How does an antibody grip a helical surface crowded with charged side chains? This site on a DUF86 domain-containing protein from Eubacteriales mixes lysine, arginine and glutamate with hydrophobic patches, and any charge a binder buries needs a partner to replace the water it loses.

The target sequence is: MDEKLAFQIRQISKYYERLKGIAQTSREDYVNNSILQGATERYLQLCIESCINVGNRLISMLQVDQQFEAPKTYADVFRELEKHRITQDLEPAMIEIAKFRNRLVHVYWDISPEVVYNIIHNNLEDINRYLKQIALYVTDNNL

The starting antibody Fv is: VH: QITLKESGPTLVKPTQTLTLTCTFSGFSLDDFATAVSWIRQPPGKALEWLASIWYVLGNFYNPSLKSRLTVTKDTSKNQVVLTMTNMDPVDTATYYCARDLTGTFDYWGQGTLVTVSS VL: DIQMTQSPSSLSTSVGDRVTITCRASQDISDNLAWYQQKPGKAPKLLIYDADMLQSGVASRFSGSGSGTDFTFTISSLQPEDVATYFCQQDYGARWTFGQGTKLEIK

All structures and binding outcomes here come from computation, not measurement. HC and LC mark the binder's heavy and light chain residues, unprefixed residues belong to the target, and numbering is sequential along each chain. Each variant is built on and compared with the current lead, initially the starting Fv.

Q: In brief, what is the expected effect of LC N32Y on binding?

A: It is expected to diminish binding. LC N32, in CDR-L1, hydrogen bonds to K14. The tyrosine variant cannot be placed reliably on the target, so the cause is unclear.

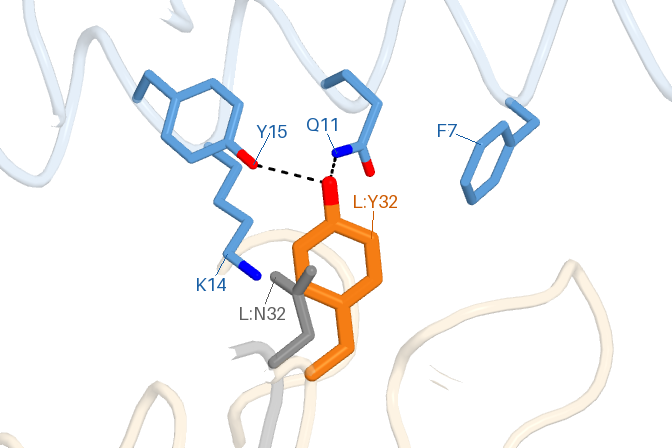
LC N32Y, with the old side chain gray, the new one orange, and target F7, Q11, K14 and Y15 blue. The close-ups each come from a single predicted structure, whose polar contacts are dashed; the text follows the consensus of the predictions, so the two can differ.

Q: What is the predicted effect of LC D50L?

A: Negative. This CDR-L2 aspartate forms salt bridges with K14 and R18 and a hydrogen bond with Y43. Leucine can make none of these, which probably explains the loss, although its placement is uncertain.

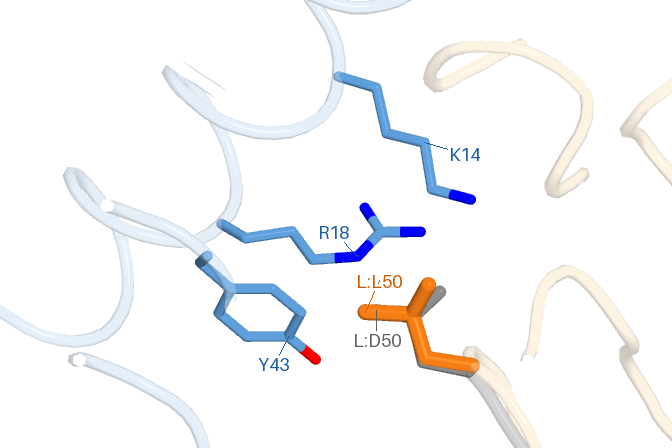
LC D50L laid onto the current lead's pose, with target K14, R18 and Y43.

Q: Is the HC F60N variant a stronger binder?

A: No, it is predicted to be weaker. The CDR-H2 phenylalanine rests against A6 and R10. No dependable structure emerges, but a small polar amide plausibly cannot replace the ring's broad contact.

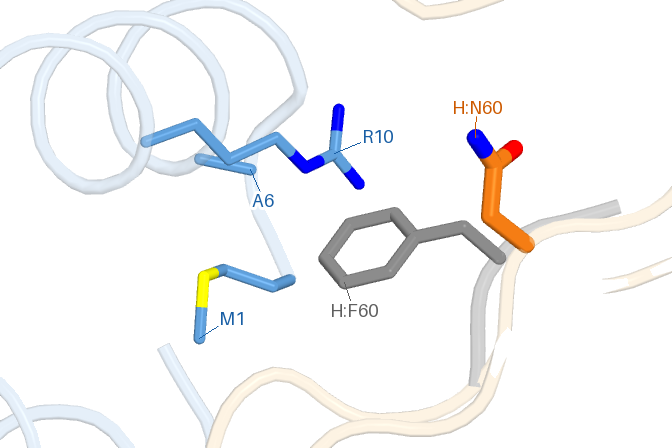
HC F60N, with target M1, A6 and R10.

Q: So if I introduce LC N32F, does binding go down?

A: Yes, predicted binding drops. Phenylalanine's side chain cannot keep the hydrogen bond to K14, and the model leaves open what the ring does instead.

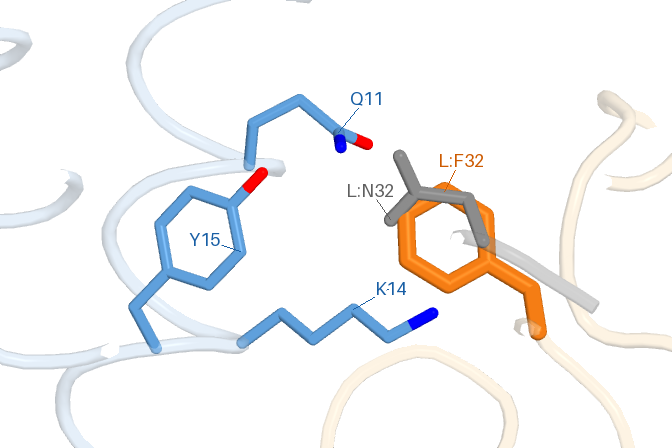
LC N32F, with target Q11, K14 and Y15.

Q: Are HC L57Y, HC F60R and LC N32I together a neutral change?

A: No, they are computed to be detrimental. They alter residues that touch I9, lie against A6 and R10, and bond to K14, respectively. With three substitutions and an uncertain pose, none can be singled out.

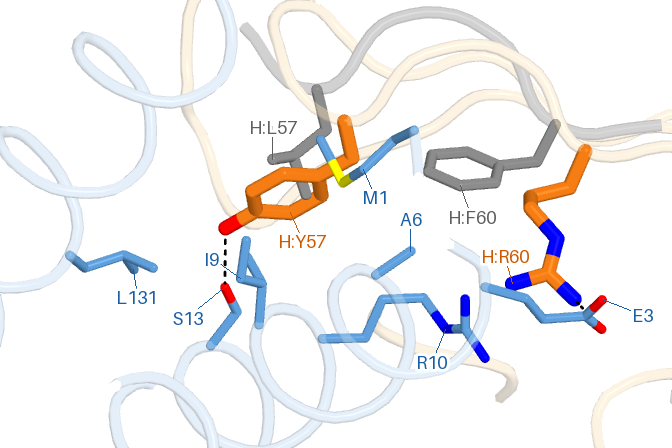
HC L57Y and HC F60R, with target residues including A6, I9 and R10.

Q: What should we expect from HC A33K, HC W54Q and LC M53E?

A: They are expected to weaken binding. The original side chains meet E17, R10 and A39, respectively. Making all three more polar may sacrifice packing, but the new contacts are unresolved.

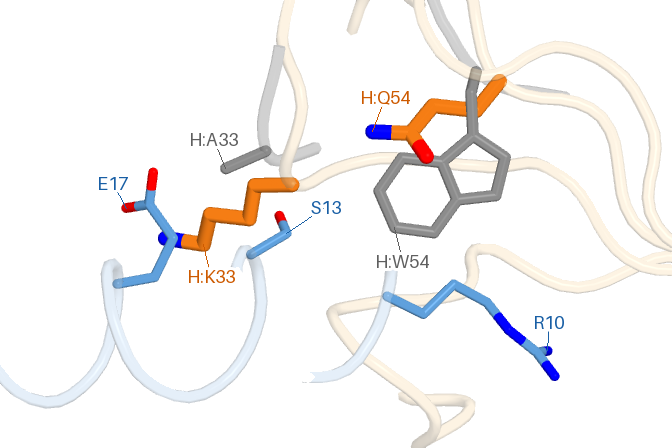
HC A33K and HC W54Q, with target R10, S13 and E17.

Q: What is the modelled effect of HC F60Y, LC G93E and LC W96Q?

A: Negative. The ring beside A6 and R10 gains a hydroxyl, while two CDR-L3 residues that only graze R10 become more polar. The complex is too uncertain to show which matters.

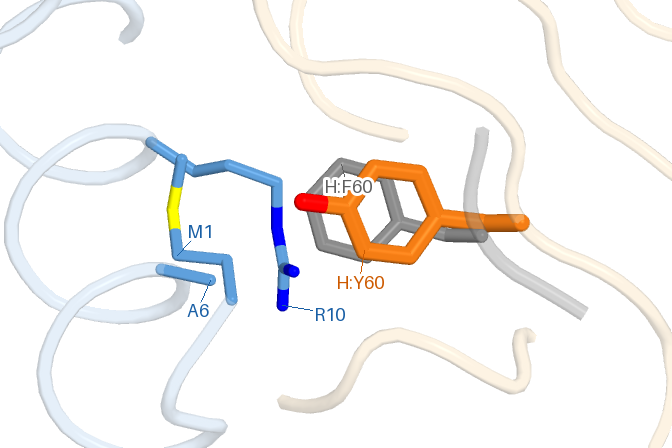
HC F60Y, with target M1, A6 and R10.

Q: Do HC A33S, HC F60L and LC W96Q make a stronger binder?

A: No, the prediction is a weaker one. Serine adds a hydroxyl at the position facing E17, and two aromatic rings near R10 disappear. Lost ring surface is a possible cause, without a trustworthy structure to confirm it.

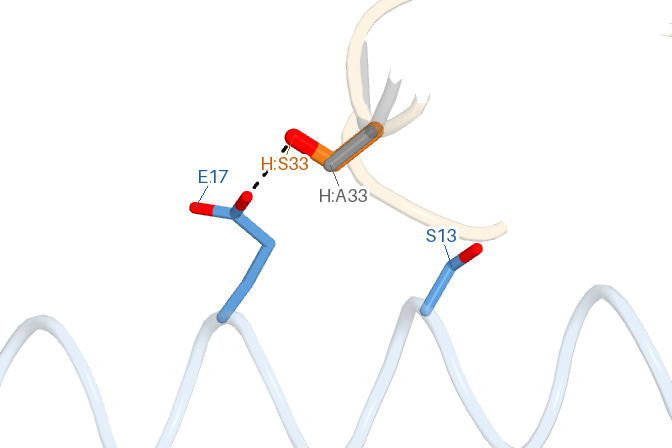
HC A33S, with target S13 and E17.

Q: If I introduce LC M53Y, does binding fall?

A: Yes, it is predicted to fall. This CDR-L2 methionine leans on A39. A rigid ring may fit there less easily than a flexible chain, though its position is unsettled.

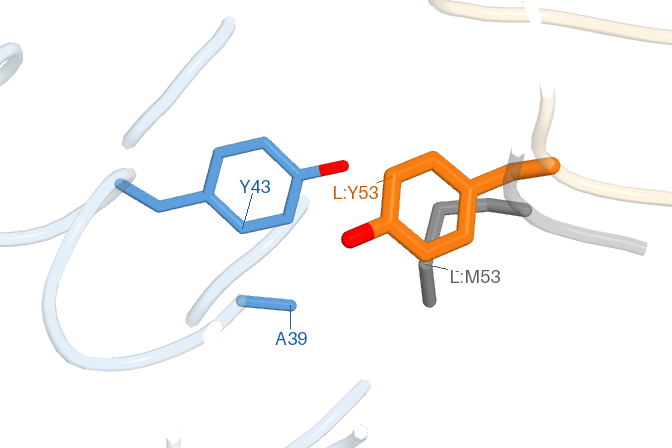
LC M53Y, with target A39 and Y43.

Q: Is combining HC V56Y, LC N32V and LC Y49L neutral for binding?

A: No, it is modelled as detrimental. In the current lead, HC V56 touches A135, LC N32 bonds to K14, and framework residue LC Y49 lies against R18. The variant has no reliable pose, so the loss cannot be traced.

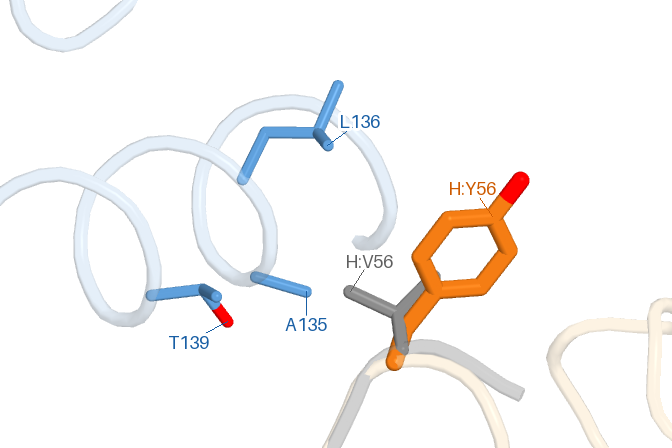
HC V56Y, with target A135, L136 and T139.

Q: Briefly, what is the expected effect of HC A33R?

A: It is expected to enhance binding, and this variant becomes the current lead. The CDR-H1 alanine touches only E17. Arginine forms a salt bridge with E17, hydrogen bonds to N128, and packs along S13, Y16 and L131. These gains appear to outweigh the nearby positive charge of K20. Other contacts shift too, with HC T102 replacing HC T104 as a hydrogen bond partner of R18.

Lysine at this position belongs to an earlier losing variant, but its two companion substitutions prevent a fair comparison.

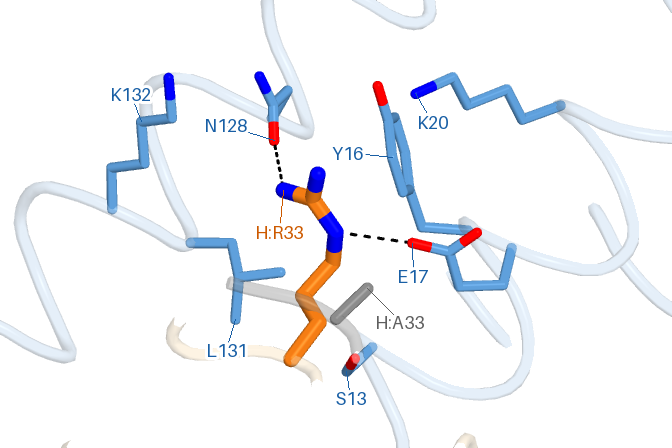
HC A33R, with target residues including Y16, E17, K20 and N128.

Q: What is the predicted effect of HC L101F, LC N32Y and LC A94N or two?

A: Strongly positive, and all three carry forward. In CDR-H3, HC F101 packs against E17, which leucine hardly reaches. LC Y32 trades the hydrogen bond to K14 for bonds to Q11 and Y15, laying its ring against F7 and K14. In CDR-L3, LC N94 hydrogen bonds to R10 and the backbone of E3, where alanine only brushes F7 and R10. LC Y92 also gains contact with F7. This variant alone cannot divide the credit.

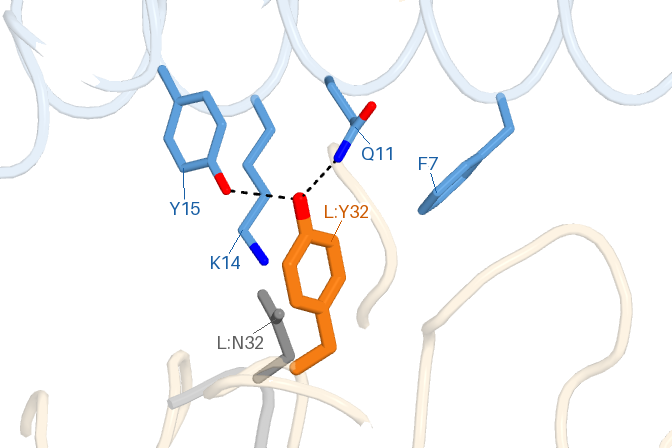
LC N32Y, with target F7, Q11, K14 and Y15.

Q: Is the LC Y32N variant a stronger binder?

A: No, it is computed to be weaker, so tyrosine stays. Asparagine recovers the bond to K14 but gives up the ring packing and the bonds to Q11 and Y15. Tyrosine thus helps here although it hurts in the starting Fv, perhaps because the other substitutions settle the binder where the ring can reach its partners.

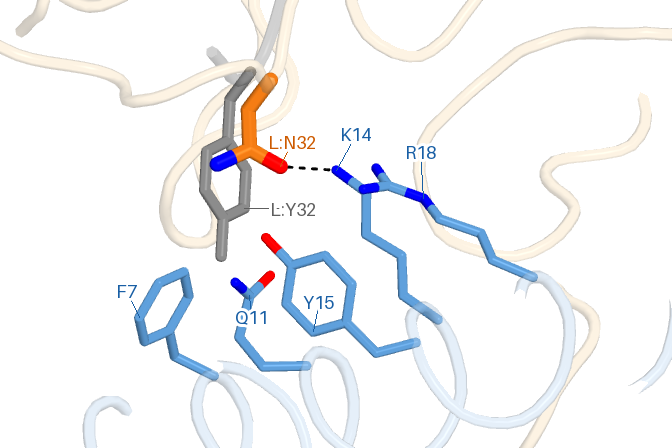
LC Y32N, with target F7, Q11, K14, Y15 and R18.

Q: So with HC F32I, does binding go down?

A: No, predicted binding goes up, making this the current lead. In CDR-H1, phenylalanine touches A135, whereas isoleucine reaches both A135 and I9. Elsewhere, HC L57 gains A6, HC F60 gains E3, and HC T102 adds a backbone hydrogen bond to K14 while leaving E17. The compact, branched side chain may let the heavy chain sit more snugly.

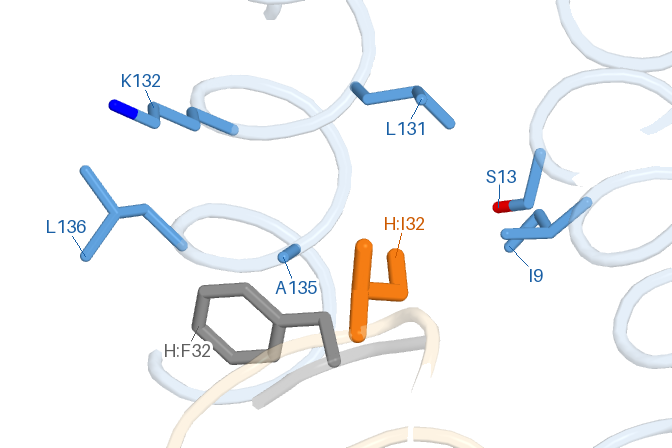
HC F32I, with target residues including I9, L131 and A135.

Q: Is HC D31T neutral as far as binding goes?

A: No, it is predicted to be detrimental. Neither side chain at this CDR-H1 position keeps a lasting contact with the target. Packing against E3, A6 and S13 is lost elsewhere while contacts with E17 and R18 appear, so the contacts offer no clear explanation.

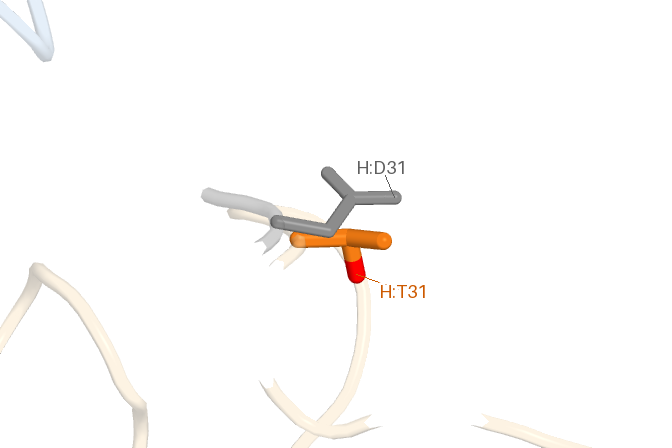
HC D31T, with no target residue near enough to draw.

Q: What effect is HC F60R expected to have?

A: It is expected to diminish binding greatly. Phenylalanine packs against E3, but arginine makes no salt bridge there and merely skims A6. HC I32 also loses I9, and the hydrogen bonds from HC T102 to K14 and LC N94 to E3 disappear. The ring may help seat the wider interface.

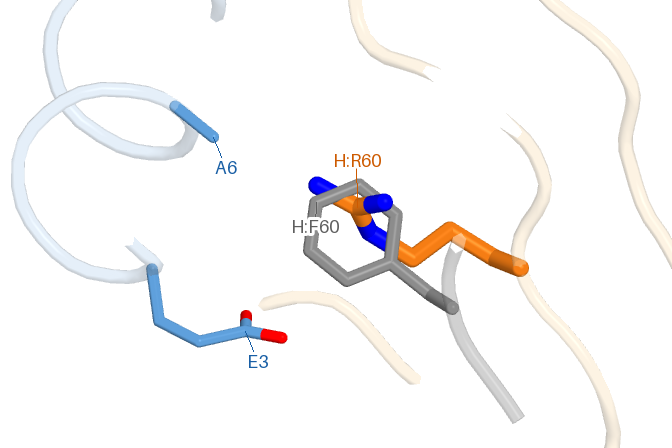
HC F60R, with target E3 and A6.

The best design combines HC F32I, HC A33R, HC L101F, LC N32Y and LC A94N. It has a confidently modelled interface and is predicted to bind far better than the starting Fv.

Its sequence is: VH: QITLKESGPTLVKPTQTLTLTCTFSGFSLDDIRTAVSWIRQPPGKALEWLASIWYVLGNFYNPSLKSRLTVTKDTSKNQVVLTMTNMDPVDTATYYCARDFTGTFDYWGQGTLVTVSS VL: DIQMTQSPSSLSTSVGDRVTITCRASQDISDYLAWYQQKPGKAPKLLIYDADMLQSGVASRFSGSGSGTDFTFTISSLQPEDVATYFCQQDYGNRWTFGQGTKLEIK

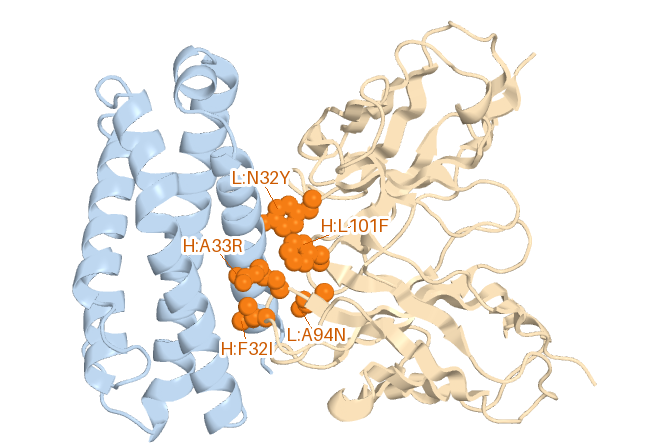
The final complex, with the target pale blue, the binder pale orange, and side chains that differ from the start as orange spheres.

For this target, the predictions favor paired charges: arginine at HC 33 for E17, and aspartate at LC 50 for K14 and R18. LC D31, LC D91 and LC R95 add modelled salt bridges to R18, K14 and E3, respectively, though none is varied here.

Around those charges, they favor a branched hydrophobic residue at HC 32 against I9 and A135, phenylalanine at HC 60, and, in the improved background, tyrosine at LC 32 for both packing and hydrogen bonds. A ring at HC 101 and an amide at LC 94 are supported only as part of a group. They disfavor making LC D50 hydrophobic, putting asparagine or arginine at HC 60, and introducing LC M53Y or HC D31T.